Recognition of ZapE by a designed nanobody

A phenylalanine on a β-strand of the cell division protein ZapE, from Pseudomonadota, distinguishes the site considered here. With a valine and an isoleucine it forms a nonpolar patch, bordered by arginines, a histidine and a lysine. The binder is a 112-residue nanobody (VHH). All structures and binding changes described below are computed from predicted interfaces, and none is measured.

Target sequence: MGNAGRWRWCDLPVPRAVGGIARLSFDELCVAARGAADYLALAQHFHTLFIDNIPRLRTDKRNEAVRFVTLIDALYEHKVKLVASADGEPDALYPAGDGAFEFERTVSRLMEMRAQHYLALPHLGRSD

Starting nanobody sequence: EVQLVESGGGLVQAGGSLRLSCVASGIIVGNVVIAWYRQPPGNERDWVATIYGGSIRYADSVKGRFTVSRDNAKNTLYLQMNSLEPEDTATYYCWDFYNDIWGQGTLVTVSS

The two are predicted to dock like this:
């Protein structure tokens, strides 16, 4: 059925990009109403993603936390390198609330994405 | 404050070589994303190459002819341009991706 990400409703603007590298804010990615198709398209196209201003999420930010989990899953599956600025270490970003148990896997993935073995992996996406 | 200063442009005959420099201040070039762009006369800026850490990517039009390198001690990036063609004539800029800072540019003219 071809490349699922290319024909979907992917209207996520990418305001800063060069050479397969993109920069977006947490607000653009996770506060705005985005879905898995948007994150898949990012992960397939960009080998490195800069994410600015990741906040500590309070318990009333479940939707943003779910979107962030979905985003990190897509990046991890495609071996995208992540460069982030955040208000805390991964385990402090969503420590309590609905879905916090599921967020522990995202913490583990973020920790692995820092490791040299992950940074050495080739990107699993489109070549251009 | 981040500043980028290009130099090394000039007039060169087709088939020749030229080395451009981009001297940075306010950042350490080894850990940032920097790109070379060029603007041919009367045209828009075109991407040439990007360096981030040990990863370098080139536009198809320059692969095999241009090489980016870094001298961390001088906080300087280089663009080595070989087998120059008249269509390489442009003002060449370096660009700090994250801060959106451009240098002033250095003019390269390739005569046939």

Numbering runs sequentially along each chain, without an antibody scheme, and mutations always belong to the binder. At the outset, the binder's V33 (CDR1), Y52 (CDR2), F97 and Y98 (both CDR3) converge on target F50, while its framework residues Y37 and W47 meet target V18. Each variant is built from and compared with the incumbent, the best design so far.

(1) N31D alters a CDR1 asparagine that has no persistent contact with the target. Evaluated computationally, it neither helps nor hurts binding. The aspartate also stays clear of ZapE, which probably explains why the added charge matters little. The starting design remains the incumbent.

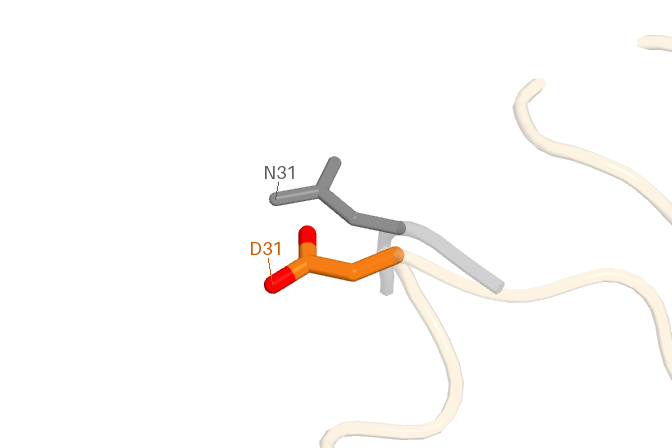
N31D is shown with the old side chain in gray and the new in orange; target residues, blue in close-ups, are too distant to appear here. These views use one predicted model apiece and draw its polar contacts as dashes; the text goes by what most predictions agree on, which may be fewer bonds.

(2) V29I enlarges another CDR1 residue lacking a stable target partner. The model suggests that recognition is unaffected. Isoleucine gains no contact, and the loss of one between binder W47 and target G19 seems to cost little. The mutation is not retained.

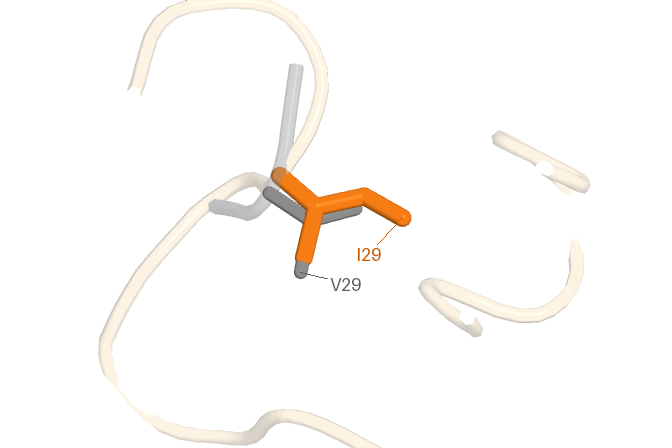
V29I is shown, with no target residue near enough to draw.

(3) T50L/F97M/Y98D replaces a CDR2 threonine touching target V18 and two CDR3 aromatics. Binder F97 spans target R16 to V18, I21 to R23 and F50, while Y98 contacts target R23, F50 and D52, with a hydrogen bond to D52 and backbone hydrogen bonds to R16 and R23. The variant is predicted to reduce affinity. Leucine adds target G19 and I21, and aspartate forms a salt bridge with R23, but these gains apparently cannot offset the nonpolar coverage lost with the rings.

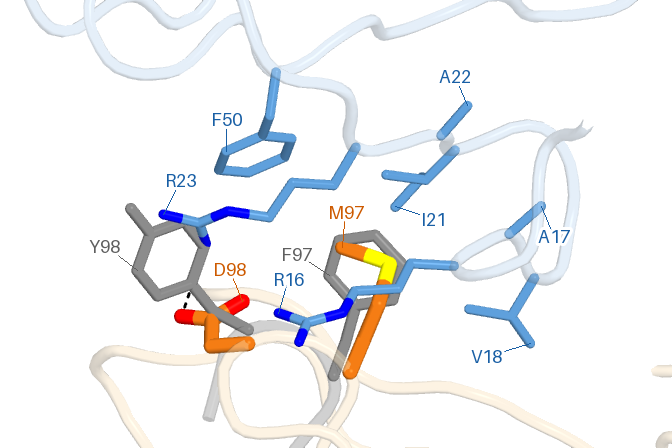
F97M/Y98D appears among target R16, V18, I21, R23 and F50.

(4) G30P/Y52F/Y98T changes a noncontacting glycine, the CDR2 tyrosine lying against target I21, T48 and F50, and the CDR3 tyrosine beside target R23, F50 and D52. In the computed evaluation, it hurts binding. The new phenylalanine meets target F50 and V83, and threonine keeps only a backbone hydrogen bond to R23. Binder F97 also leaves target F50, so thinner coverage of the patch is a plausible cause, though no mutation is isolated.

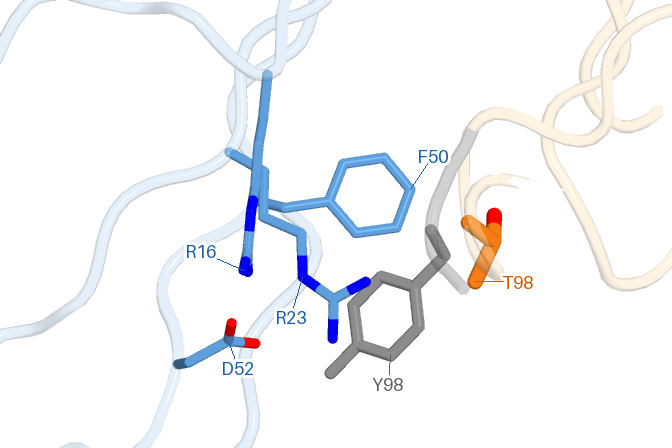
Y98T is drawn with target R16, R23, F50 and D52.

(5) T50Q lengthens the side chain resting against target V18. The model indicates essentially unchanged recognition. Glutamine keeps that contact and hydrogen-bonds to the backbone of target G19, but binder W47 loses both V18 and G19. Gain and loss may cancel, and the incumbent stands.

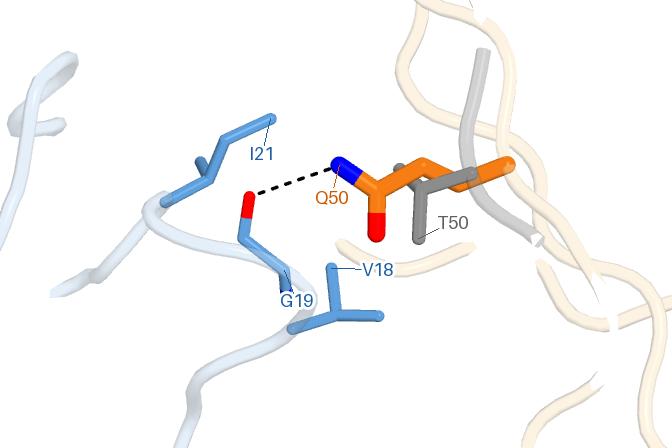
T50Q is shown beside target V18, G19 and I21.

(6) V33P/F97Y/D100W affects the valine touching target I21 and F50, the broadly engaged phenylalanine, and a CDR3 aspartate beside target R16. Relative to the incumbent, predicted affinity falls sharply. The variant cannot be placed reliably, so its contacts are unknown. Proline may distort CDR1, or the tyrosine hydroxyl may be poorly accommodated against a nonpolar surface.

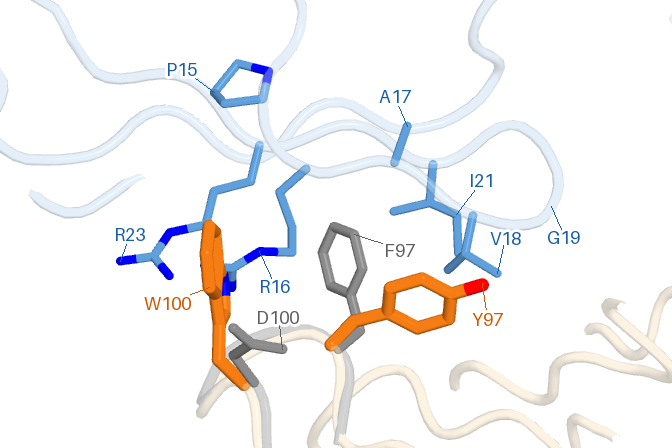
F97Y/D100W, overlaid on the incumbent's pose, appears with target R16, A17, V18, I21 and R23.

(7) N31I/G53S/Y98T combines mutations at two noncontacting positions with removal of the ring beside target R23, F50 and D52. The calculation finds that it severely hurts binding. No dependable complex emerges to explain why. Loss of the ring may contribute, as may the loss of glycine's backbone freedom in CDR2.

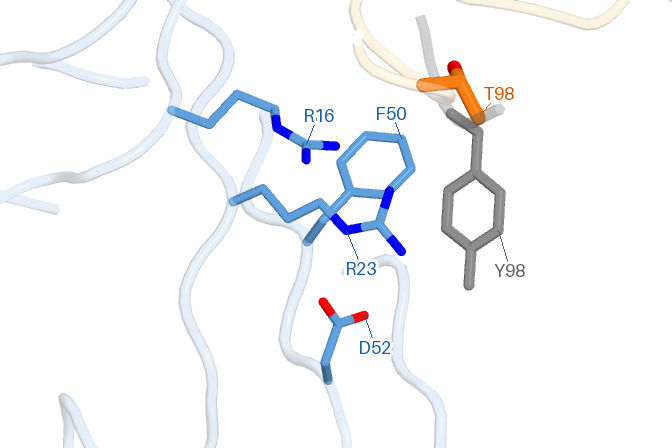
Y98T is shown near target R16, R23, F50 and D52.

(8) Y52F/G53R/S55Y remodels CDR2, where the tyrosine touches target I21, T48 and F50 and the other two residues make no lasting contact. The model suggests enhanced recognition, and the variant becomes the incumbent. Phenylalanine keeps the tyrosine's partners and adds target V83, binder Y55 reaches target H47 and K81, and arginine remains free. A wholly nonpolar ring on the patch and a wider footprint could both help, but their contributions cannot be separated.

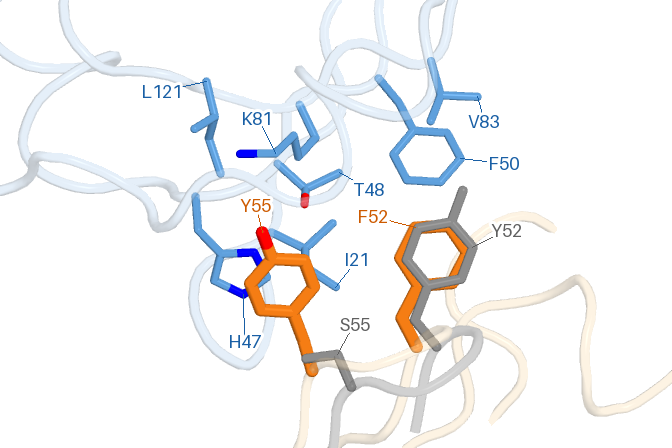
Y52F/S55Y is drawn with target I21, H47, T48, F50, K81 and V83.

(9) A35V/Y55M/Y98R changes a CDR1 alanine that grazes target V18, the tyrosine against target H47 and K81, and the tyrosine beside target R23, F50 and D52. It is predicted to have lower affinity than the new incumbent. Valine engages V18 and methionine retains H47 and K81, but arginine brings a positive charge close to target R23. Repulsion is a likely contributor, alongside contacts lost by binder T50, W95 and F97.

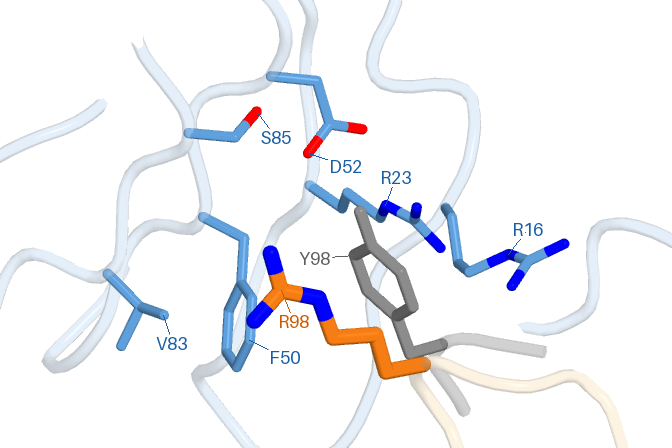
Y98R appears with target R16, R23, F50 and D52.

(10) A35E/T50R/D100P replaces two small residues near target V18 and the aspartate that now forms a salt bridge with target R16. Computed binding suffers greatly, and no trustworthy arrangement of the chains is found. Long, charged side chains probably suit the surroundings of a valine poorly, while proline cannot keep the salt bridge and may strain CDR3.

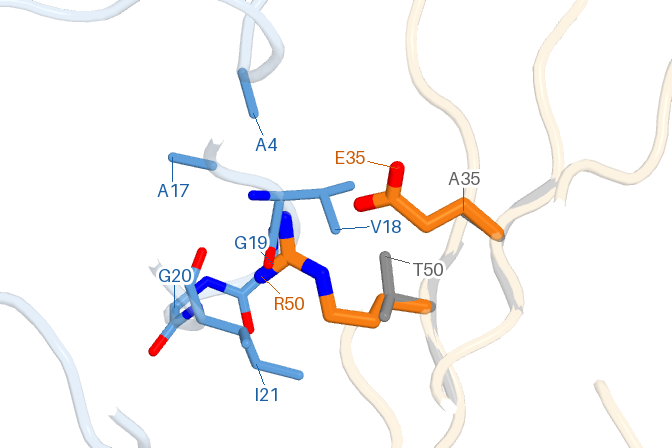
A35E/T50R, superimposed on the incumbent's pose, is shown with target A17, V18, G19 and I21.

(11) G54A/Y55S/Y98T alters a noncontacting glycine and removes the rings facing target H47 and K81 and target R23, F50 and D52. According to the model, recognition is about the same, and the incumbent is kept. Serine only brushes H47, threonine retains just a backbone hydrogen bond to R23, and further contacts disappear elsewhere. The contacts do not explain this tolerance, which cautions against blaming Y98T alone for variants 4 and 7.

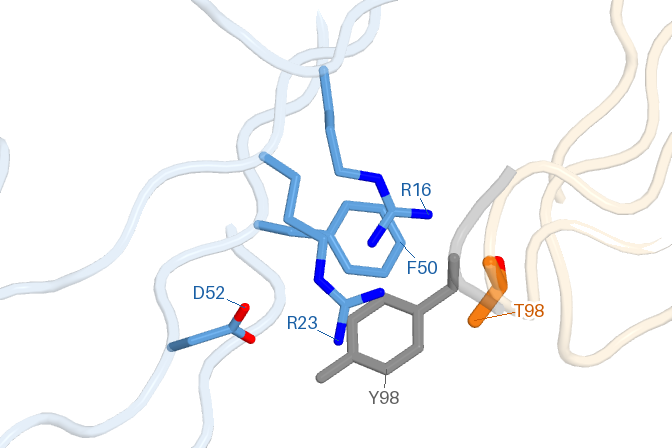
Y98T is drawn beside target R16, R23, F50 and D52.

(12) F97Y/N99R/D100T changes the phenylalanine spread across the patch, an asparagine in marginal contact with target R16, and the aspartate paired with that arginine. It is predicted to reduce affinity greatly. The binding geometry is too uncertain to yield contacts. Making CDR3 more positive near the target's arginines could be unfavorable, as could the hydroxyl shared with variant 6.

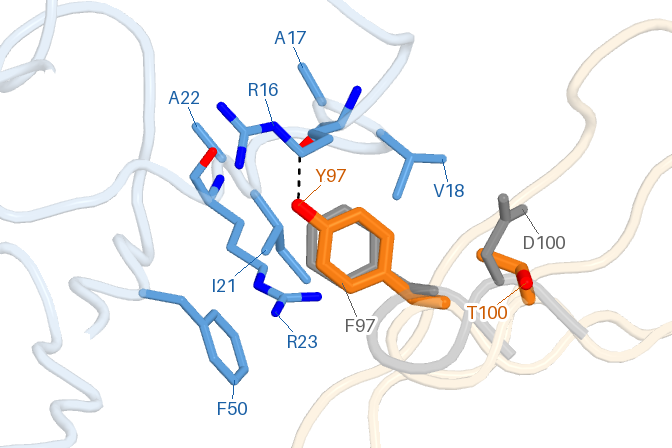
F97Y/D100T appears among target R16, V18, I21, R23 and F50.

(13) V33I/R57H/Y98H touches every CDR: the valine meets target I21 and F50, the arginine target G19, and the tyrosine target R23, F50 and D52. On evaluation, modelled binding is far weaker, with no credible placement on ZapE. Isoleucine might crowd a closely fitted position, although either histidine could also be responsible.

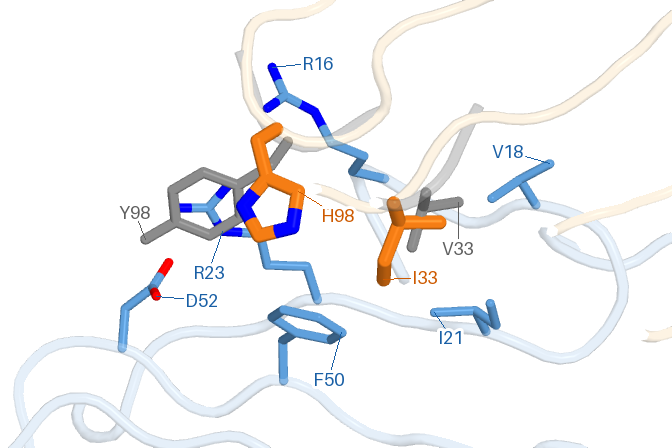
V33I/Y98H is shown with target R16, I21, R23, F50 and D52.

(14) G54D/Y98F/N99E replaces a noncontacting glycine, the tyrosine hydrogen-bonded to target D52, and the asparagine grazing target R16. The model suggests that it enhances recognition, and all three mutations are carried forward. Phenylalanine stays against target R23 and F50 without the tyrosine's hydrogen bonds, and neither acid finds a steady partner. Binder R57 gains target H47, while binder W95 and F97 lose contacts. The contacts alone do not account for the gain; longer-range attraction between the acids and this basic site is one possibility.

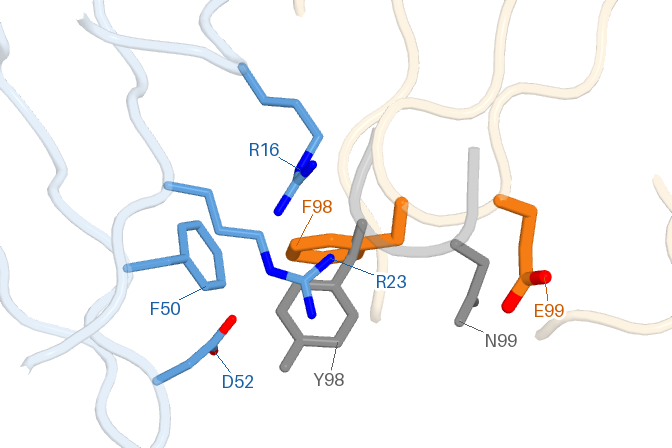
Y98F/N99E is drawn with target R16, R23, F50 and D52.

(15) R53N/F97L/F98A changes an arginine that skims target V83 and both CDR3 phenylalanines, which together cover target R16, A17, V18, R23 and F50. Compared with the incumbent, it is predicted to lose much affinity. No reliable complex is obtained, but leucine and alanine presumably offer too little surface to replace two adjacent rings.

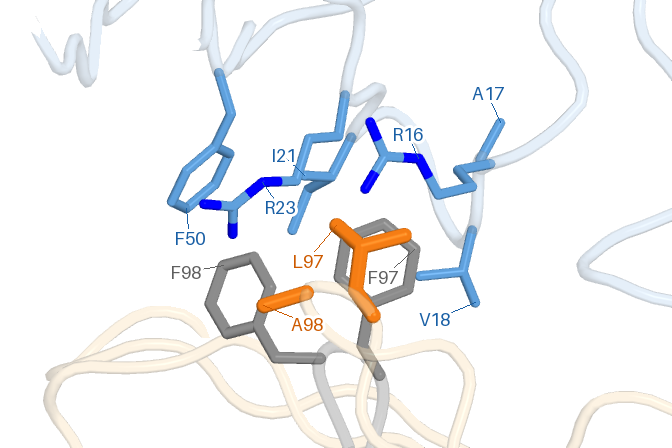
F97L/F98A appears with target R16, A17, V18, I21, R23 and F50.

(16) V33D/F52L/Y55Q mutates two residues that share target I21 and F50, plus the tyrosine that now touches target K81 and hydrogen-bonds to the backbone of target L119. In the calculation it hurts binding severely and leaves the nanobody's position unresolved. Burying aspartate against nonpolar side chains would be costly, and removing both CDR2 rings may add to the penalty.

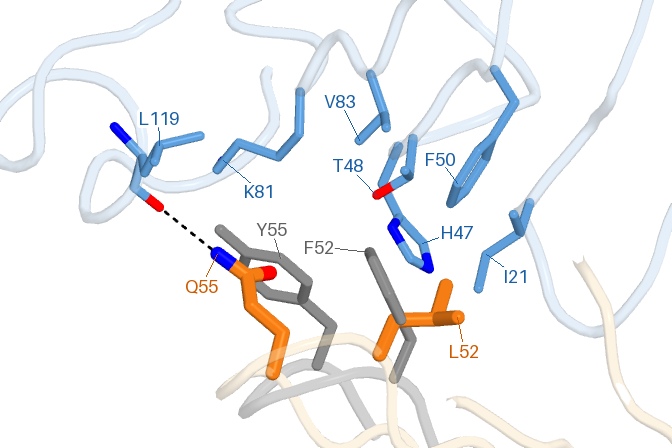
F52L/Y55Q is shown among target I21, H47, F50, K81, V83 and L119.

(17) W95I replaces the tryptophan at the base of CDR3, which touches target V18. The model suggests greatly enhanced recognition, and this variant becomes the incumbent. Isoleucine itself makes no stable target contact. Instead, binder F98 gains target R16 and I21, binder T50 gains target G19, and binder F97 relinquishes target R16 and R23. The gain belongs to this single mutation but appears indirect: removing a bulky indole may let neighboring residues settle more favorably.

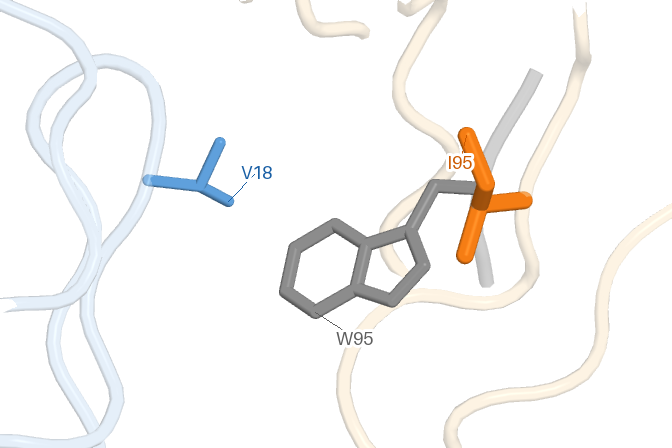
W95I is drawn beside target V18.

(18) V33N/R57L/F97Y changes the valine on target I21 and F50, the arginine on target G19 and H47, and the phenylalanine on target A17 and V18. It is predicted to reduce affinity sharply, and its contacts cannot be assigned with confidence. Polar groups introduced at two nonpolar contacts are a plausible cause, though the loss of arginine may also matter.

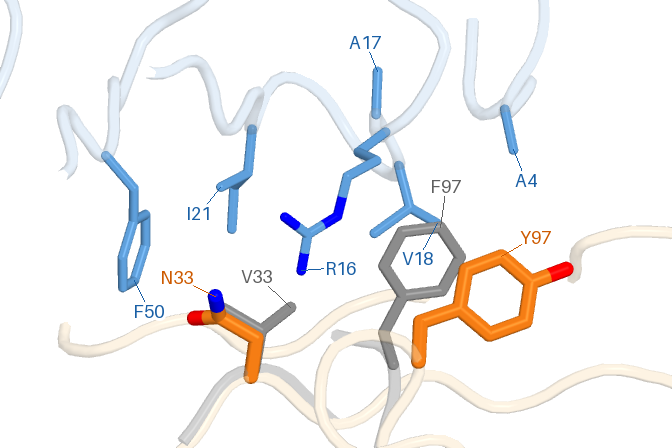
V33N/F97Y, laid over the incumbent's pose, appears with target R16, A17, V18, I21 and F50.

(19) T50S/Y55N/F98L shrinks the threonine at target G19, the tyrosine at target H47, K81 and L119, and the phenylalanine at target R16, I21, R23 and F50. Computed binding is much poorer. Serine meets target V18, asparagine hydrogen-bonds to H47 but loses K81 and L119, and leucine keeps R23 and F50 but loses R16 and I21. Although binder F97 regains target R16, the smaller side chains probably cover too little of the site.

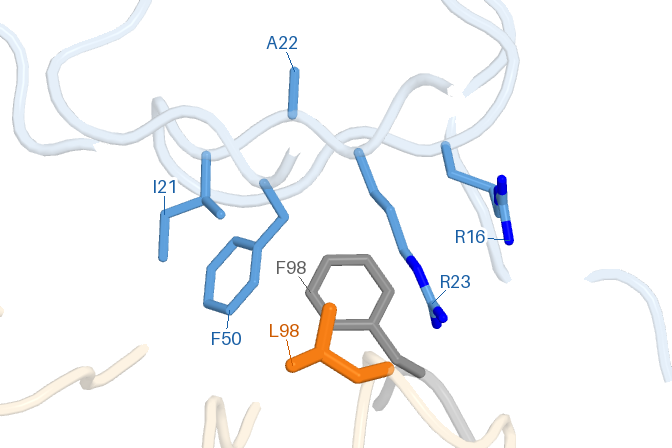
F98L is shown with target R16, I21, A22, R23 and F50.

The best design overall is variant 17, which carries Y52F/G53R/G54D/S55Y/W95I/Y98F/N99E, accumulated through variants 8, 14 and 17. Its interface is modelled with confidence, and it is predicted to bind far better than the starting nanobody.

Final nanobody sequence: EVQLVESGGGLVQAGGSLRLSCVASGIIVGNVVIAWYRQPPGNERDWVATIFRDYIRYADSVKGRFTVSRDNAKNTLYLQMNSLEPEDTATYYCIDFFEDIWGQGTLVTVSS

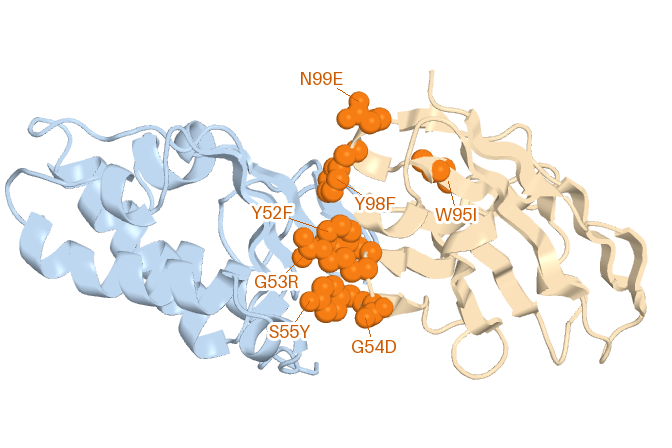
The final complex shows ZapE in pale blue and the nanobody in pale orange, with side chains that differ from the start as orange spheres.

The predictions favor a binder that covers target V18, I21 and F50 with nonpolar side chains. Valine at binder position 33 and phenylalanines at 52 and 98 share target I21 and F50, with the ring at 98 also lying along target R16 and R23. Phenylalanine at 97 joins framework Y37 and W47 around target V18. At the rim, binder Y55 reaches target H47, K81 and the L119 backbone, although one combination tolerates losing the rings at both 55 and 98. At binder position 95, isoleucine is strongly preferred to tryptophan despite making no steady contact, and this is the only gain traced to one mutation. Acids at binder positions 54 and 99 are compatible with the site's basic border.

The predictions disfavor every combination that replaces binder V33 or F97, even conservatively, though neither residue is ever changed alone. They also disfavor combinations that add positive charge to CDR3 near target R16 and R23, or place long charged side chains beside target V18. An added hydrogen bond or salt bridge does not ensure better predicted binding; what this site appears to reward most is well-fitted nonpolar coverage.